Designing an antibody Fv against Kbp

The target is the potassium binding protein Kbp from Enterobacteriaceae: MGNIAGISSVDDQVKTTTPAAESQFYTVKSGDTLSAISKQVYGNANLYNKIFEANKPMLKSPEKIYPGQVLRIPEE

The starting heavy (HC) and light (LC) chains, each numbered sequentially, are: VH: QITLKESGPTLVKPTQTLTLTCTFSGFSLSNIYVAVSWIRQPPGKALEWLASIRRNDKKRYNPSLKSRLTVTKDTSKNQVVLTMTNMDPVDTATYYCARIYGTALDYWGQGTLVTVSS VL: DIQMTQSPSSLSTSVGDRVTITCRASQDIEKFLAWYQQKPGKAPKLLIYDATKLQSGVASRFSGSGSGTDFTFTISSLQPEDVATYFCQQNFGPSLTFGQGTKLEIK

Co-folded model of the target and the binder:
Amino acid sequence: MGNIAGISSVDDQVKTTTPAAESQFYTVKSGDTLSAISKQVYGNANLYNKIFEANKPMLKSPEKIYPGQVLRIPEE
Amino acid sequence: QITLKESGPTLVKPTQTLTLTCTFSGFSLSNIYVAVSWIRQPPGKALEWLASIRRNDKKRYNPSLKSRLTVTKDTSKNQVVLTMTNMDPVDTATYYCARIYGTALDYWGQGTLVTVSS
Amino acid sequence: DIQMTQSPSSLSTSVGDRVTITCRASQDIEKFLAWYQQKPGKAPKLLIYDATKLQSGVASRFSGSGSGTDFTFTISSLQPEDVATYFCQQNFGPSLTFGQGTKLEIK
Repeated sequence: MGNIAGISSVDDQVKTTTPAAESQFYTVKSGDTLSAISKQVYGNANLYNKIFEANKPMLKSPEKIYPGQVLRIPEE
Repeated sequence: QITLKESGPTLVKPTQTLTLTCTFSGFSLSNIYVAVSWIRQPPGKALEWLASIRRNDKKRYNPSLKSRLTVTKDTSKNQVVLTMTNMDPVDTATYYCARIYGTALDYWGQGTLVTVSS
Repeated sequence: DIQMTQSPSSLSTSVGDRVTITCRASQDIEKFLAWYQQKPGKAPKLLIYDATKLQSGVASRFSGSGSGTDFTFTISSLQPEDVATYFCQQNFGPSLTFGQGTKLEIK
């Protein structure tokens, strides 16, 4: 999944006062890289290894991700 | 419909602290793809990023200005607040708040001109 | 800190001409680059993200190419409404930096 700028009504939600910002999940889309996913979810492409480490052993290397894989996105 | 709007003083004296509020609607800061950012532009000059805030109160600052900047949010009011200390005439600029969705600044406020003058 | 250098700083050309603006990053930023259009007195408008992807609602005469350190923005056939200043912007790391801009005028 690349940049989805301009899609404004999807995924907007208001959370309760309870701290709930634990891990989130991301489904790999065609053309994704871990650095692109990291940029989207952390605002920093350099944090891709945090995603990789959180998804071993399903992920064998940072470069080998495939459409349909569901990745855990740890807190930064 | 996504909107952002800047509010605050338009005239500030040297050494004073500037406080600007971005009021937004149509999206949530709880979305993992979303950040709200502050960007300024001196008249006729380049854009300069100041700060961003994301969910879980995650904040980023322009390293050259970090000691002067604070960004906070109030999720119940859909507001992000920028504070910039020790204002100087060189800080005269139009200040924008804008949304990051994923990798780009896709929605911008109209901007507010802040003049720093005695 | 990642510096973005645009070329040229200004450009004057005719309606219907092909316009090319370049942006160079001081280090490898992969494809994490955006292009914005700004008309006088207005906020910037996103045109291109991730170096090559056209933002929804943006005319197809606008395009972007490149990766790494060298990026190109193209208007295939200049229209009168394209008179504006154009900025590139990197978003690779935690900081965002903008190019100094290219002022585009019609002869």

None of these binders has been made or tested, so all structures and outcomes are predictions.

Q: HC Y33 rests against Kbp's Y26, Q40 and V41, and LC P94 against its N44. Is the predicted effect of HC Y33Q/LC P94T on affinity enhancing, neutral or detrimental?

A: Neutral, so the starting design remains the current lead. The glutamine keeps Kbp Y26, loses V41 and hydrogen-bonds to Q40, while the threonine still meets N44. LC F92 loses its backbone bond to Kbp A45 and its contact with N46. Gains and losses may cancel.

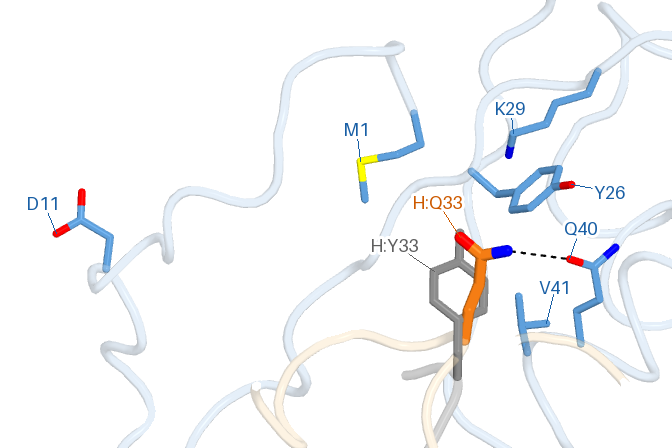
HC Y33Q near Kbp Y26, Q40 and V41, with the old side chain gray, the new orange and the target blue. Each close-up shows one of several predicted models, with close polar atoms joined by dashes; the discussion ignores those that don't recur across predictions.

Q: HC Y33 has those same contacts, while LC Y49 and D50 have no lasting ones. After HC Y33Q/LC Y49N/LC D50L, is the binder expected to attach better?

A: Yes, and this becomes the current lead. HC Q33 hydrogen-bonds to Kbp Q40, but neither new LC residue engages the target steadily. The contacts do not explain the gain or single out a replacement.

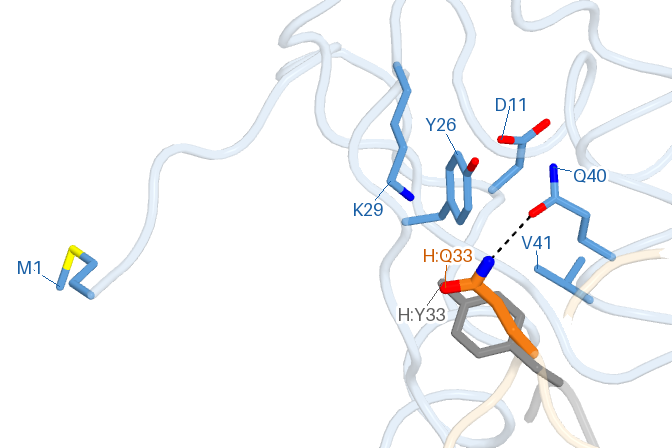
HC Y33Q beside Kbp Y26, Q40 and V41.

Q: HC R60 bonds to Kbp's Y42 backbone and pairs with its E76. LC F32 covers Kbp A36, K39 and A45, and LC N91 meets that lysine through packing and a backbone bond. Does HC R60G/LC F32P/LC N91S tighten or loosen the modelled complex?

A: It loosens it greatly. No reliable bound arrangement emerges, so the new contacts are unknown. Removing a salt bridge and an aromatic surface together is probably costly.

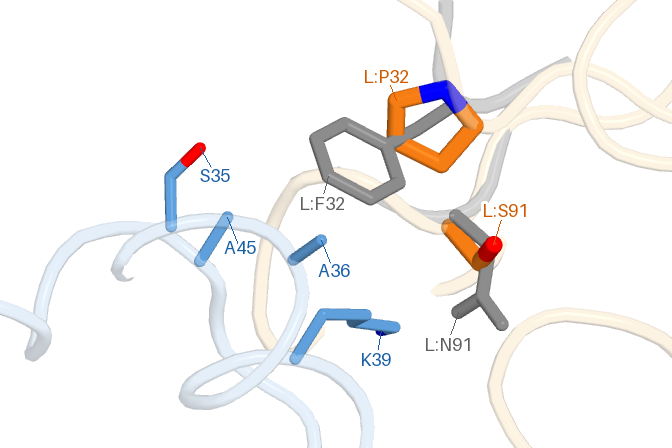
LC F32P/N91S laid onto the earlier pose, with Kbp S35, A36, K39 and A45.

Q: HC R54 bonds to Kbp's Q40 backbone and leans on its Y42, while HC R60 holds Kbp Y42 and E76. Does HC R54K/R60L retain, exceed or fall short of the current lead's predicted binding?

A: It falls short. Lysine preserves the backbone bond and touches Kbp V41, but leucine reaches only Kbp G43. Losing the polar links of HC R60 is a plausible cause.

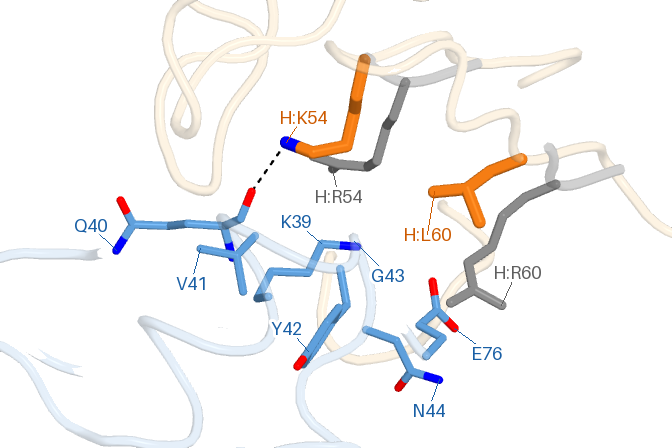
HC R54K/R60L with Kbp Q40, V41, Y42, G43 and E76.

Q: HC N56 hydrogen-bonds to Kbp E75, and LC P94 touches Kbp N44. How does HC N56R/LC P94T affect the computed favourability of binding?

A: It goes down. Arginine forms salt bridges with Kbp E22 and E75, but HC K58 loses its own with Kbp E76, and the threonine has no stable partner. The new pairs apparently fail to repay those losses.

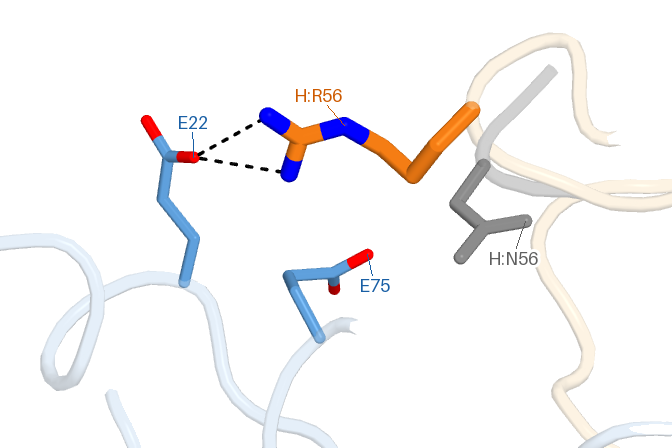
HC N56R with Kbp E22 and E75.

Q: In the current lead, HC R54 holds Kbp Q40 and Y42, HC R55 meets Kbp E22 and Q24, and LC P94 touches Kbp N44. How would you classify the predicted effect of HC R54Y/HC R55T/LC P94Y?

A: Strongly detrimental. The binder cannot be placed with confidence, though removing two arginines plausibly spoils its match to backbone oxygen and acidic groups.

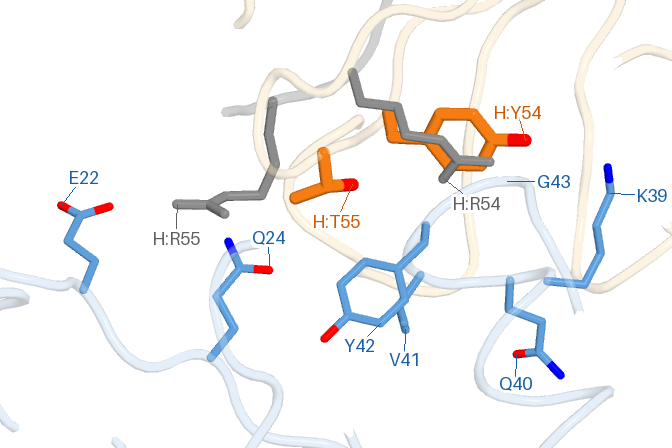
HC R54Y/R55T with Kbp E22, Q24, Q40 and Y42.

Q: LC F32 lies against Kbp A36, K39 and A45. After LC F32M, does the modelled binder attach better than before?

A: Yes, far better, making this the current lead. Methionine keeps those partners and adds Kbp S35, although LC N91 and F92 lose their packing against Kbp K39 and N46, respectively. A flexible side chain probably follows this helix better than a rigid ring.

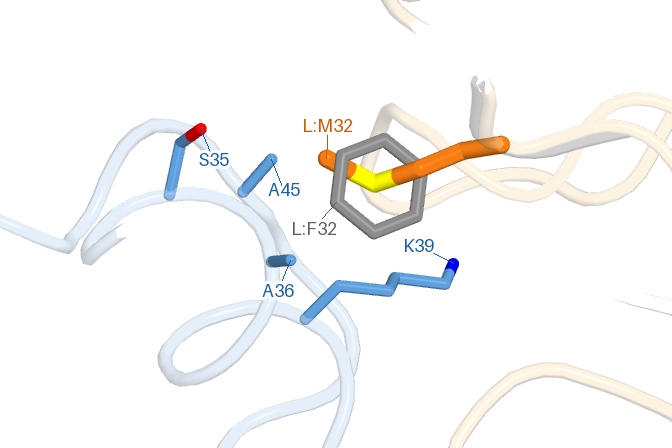
LC F32M with Kbp S35, A36, K39 and A45, the old binder laid onto the new pose.

Q: HC I32 nestles among Kbp Q24, V41 and I73. Does HC I32F/LC P94T tighten or loosen the computed complex?

A: It loosens it greatly, even though the ring adds Kbp F25 and Y26 and the threonine keeps proline's contact with Kbp N44. The ring may be too bulky, but this step does not isolate it.

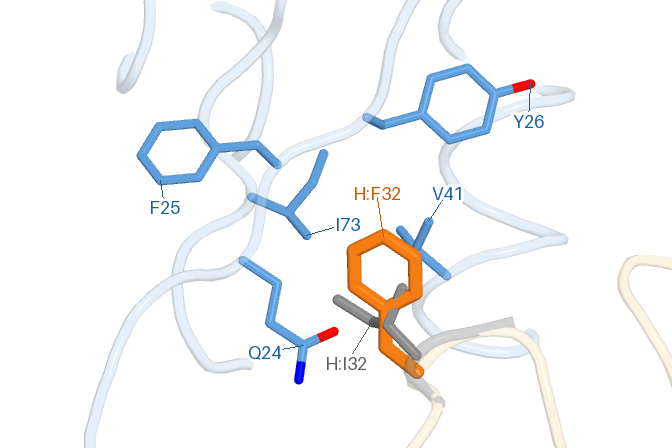
HC I32F among Kbp Q24, F25, Y26, V41 and I73.

Q: HC R55 now touches Kbp Q24 and forms a salt bridge with its E75. How does HC R55Q compare with the current lead in predicted binding?

A: It falls short. Glutamine finds no lasting partner, and neighbouring HC N56 loses its bond to Kbp E75. The positive charge seems to anchor this loop.

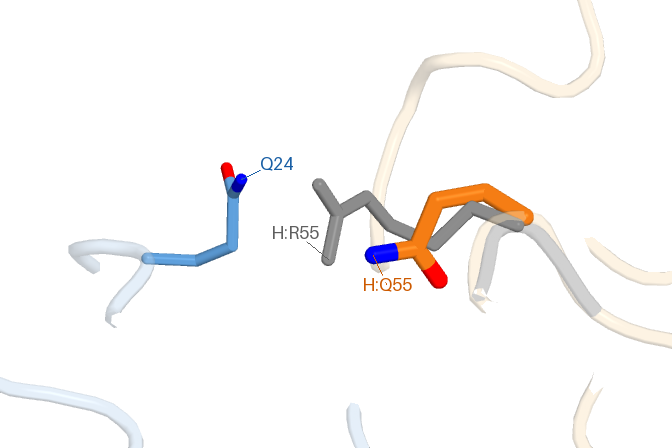
HC R55Q near Kbp Q24, the old binder laid onto the new pose.

Q: HC Q33 meets Kbp Y26 and Q40, LC M32 covers Kbp S35, A36, K39 and A45, and LC P94 touches Kbp N44. What does HC Q33F/LC M32F/LC P94T do to the modelled favourability of binding?

A: It drops sharply. HC F33 lies against Kbp Y26, Q40 and V41 without glutamine's hydrogen bond, LC F32 loses Kbp S35, and the threonine keeps Kbp N44. LC N91 gains contact with Kbp K39, while HC R55 leaves Kbp Q24. Undoing the methionine replacement probably contributes.

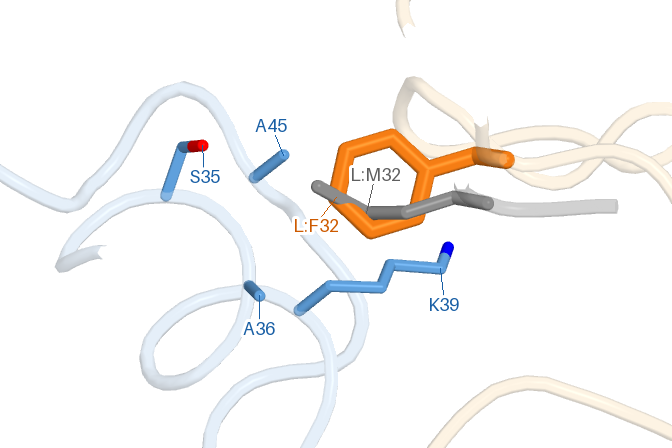
LC M32F with Kbp S35, A36, K39 and A45.

Q: LC N91 bonds through its backbone to Kbp K39. Is LC N91M enhancing, neutral or detrimental for predicted affinity?

A: Detrimental. Methionine keeps the bond and adds packing against the lysine, so the contacts leave this loss unexplained.

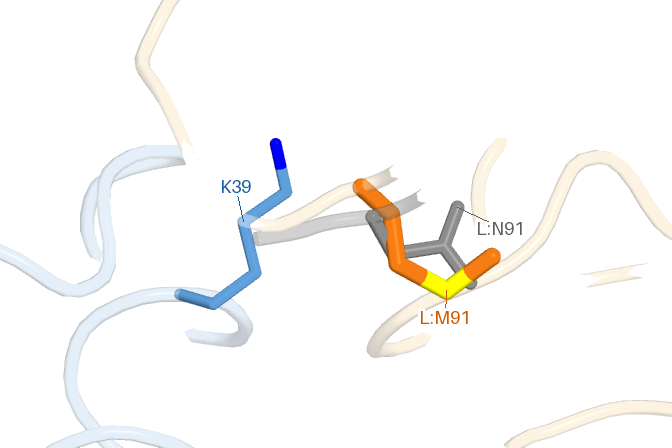
LC N91M beside Kbp K39.

Q: HC I32 still sits against Kbp Q24, V41 and I73. Is attachment expected to improve after HC I32L?

A: No, it is about as before, and the current lead stays. Leucine reaches the same partners, though LC N91 loses its bond to Kbp K39. Similar size and hydrophobicity probably account for the tolerance.

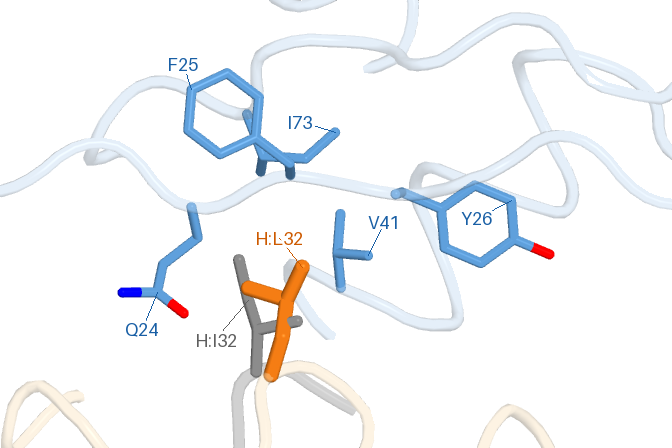
HC I32L among Kbp Q24, V41 and I73.

Q: HC I100 has no persistent target contact, and HC T103 rests on Kbp K39. Does HC I100E/T103S tighten or loosen the modelled complex?

A: It tightens it, and the pair joins the current lead. Both new residues only graze Kbp K39, with serine also brushing A36 and Q40, while LC M32 and N91 lose their hold on that lysine. Glutamate may offer it electrostatic attraction, but such faint contacts settle little.

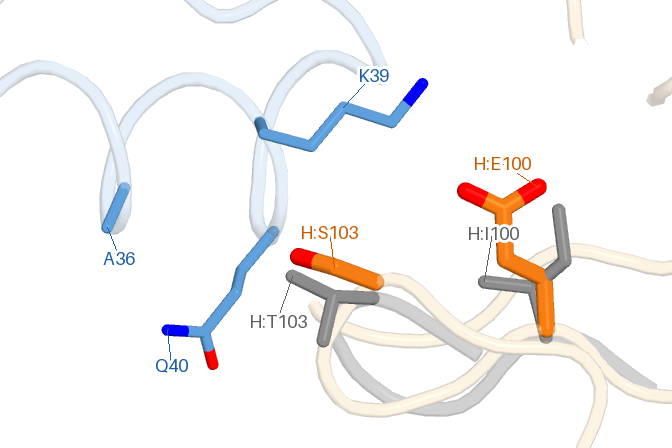
HC I100E/T103S near Kbp A36, K39 and Q40.

Q: HC G102 and S103 skim the helix around Kbp Q40. LC F92 lies on Kbp A45 and N46, bonding backbone to backbone with the alanine. Does HC G102A/HC S103E/LC F92T retain, exceed or fall short of the current lead's computed binding?

A: It falls far short. HC A102 still skims Kbp Q40, HC E103 presses on Kbp K39 and Q40, and HC E100 gains a salt bridge to the lysine. However, LC T92 keeps only the backbone bond, and LC G93 loses its bond to Kbp K39. These LC losses may dominate.

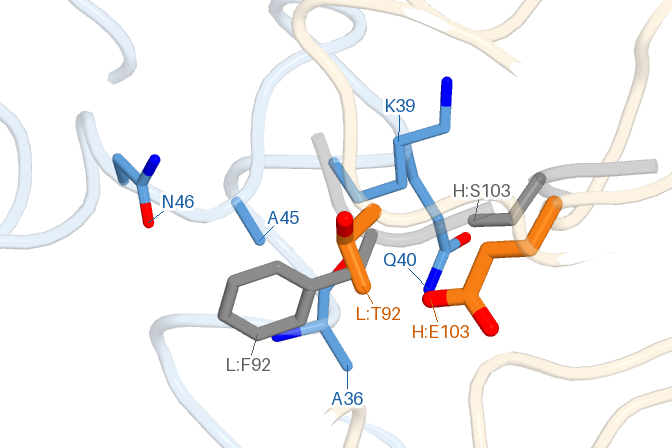
HC S103E/LC F92T with Kbp K39, Q40, A45 and N46.

Q: HC R54 holds Kbp Q40 and Y42, LC N91 grazes Kbp K39, and LC F92 covers Kbp A45 and N46. How does HC R54Y/LC N91S/LC F92N affect the predicted favourability of binding?

A: It falls steeply. Tyrosine touches Kbp Q40 and G43 without arginine's backbone bond, serine makes only faint contact, and asparagine keeps just the bond to Kbp A45. Despite new contacts elsewhere, HC R55 and N56 both release Kbp E75. The damage is probably spread across both chains.

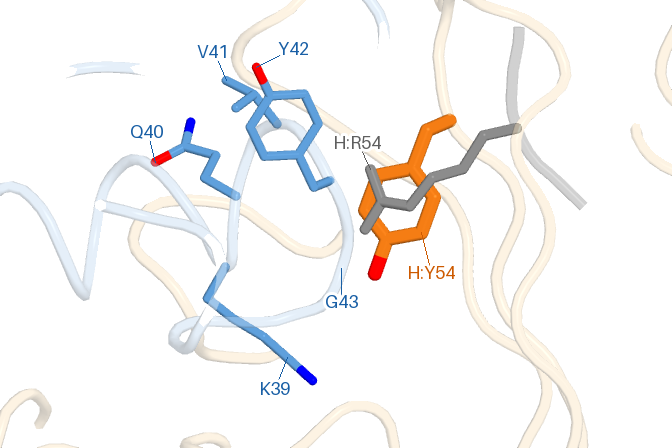
HC R54Y with Kbp Q40, Y42 and G43.

The best design carries HC Y33Q/I100E/T103S and LC F32M/Y49N/D50L. It is predicted to bind far better than the start, with moderate confidence in its modelled interface: VH: QITLKESGPTLVKPTQTLTLTCTFSGFSLSNIQVAVSWIRQPPGKALEWLASIRRNDKKRYNPSLKSRLTVTKDTSKNQVVLTMTNMDPVDTATYYCAREYGSALDYWGQGTLVTVSS VL: DIQMTQSPSSLSTSVGDRVTITCRASQDIEKMLAWYQQKPGKAPKLLINLATKLQSGVASRFSGSGSGTDFTFTISSLQPEDVATYFCQQNFGPSLTFGQGTKLEIK

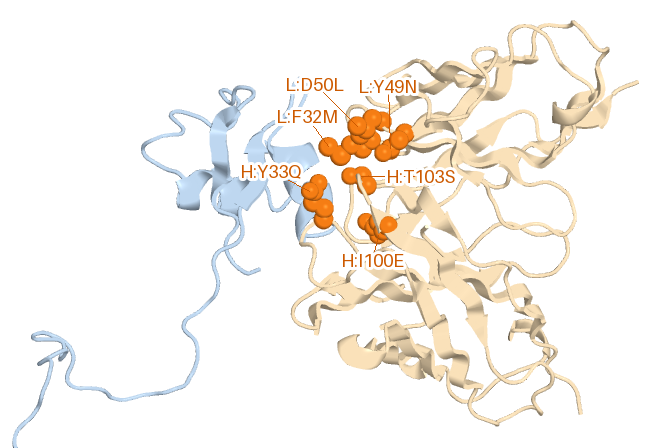
The final complex, with Kbp pale blue, the binder pale orange and side chains that differ from the start as orange spheres.

So what does Kbp want from a binder? The predictions favour arginines at HC 54, 55 and 60, which reach Kbp's Q40 and Y42 backbones and its acidic E75 and E76. They also favour hydrogen bonds from HC N56, HC Q33 and LC E30 to Kbp E75, Q40 and S35, respectively.

For packing, they favour flexible methionine at LC 32, the clearest single gain, and isoleucine or leucine at HC 32. LC F92, G93 and P94 supply packing and backbone bonds around Kbp K39 and the N44 to N46 loop. HC E100 and S103 help as a pair.

The predictions discourage removing those arginines or placing methionine at LC 91. On weaker evidence from combined replacements, they also discourage a ring at HC 32 and a small polar residue at LC 92. Extra contacts alone do not ensure better predicted binding.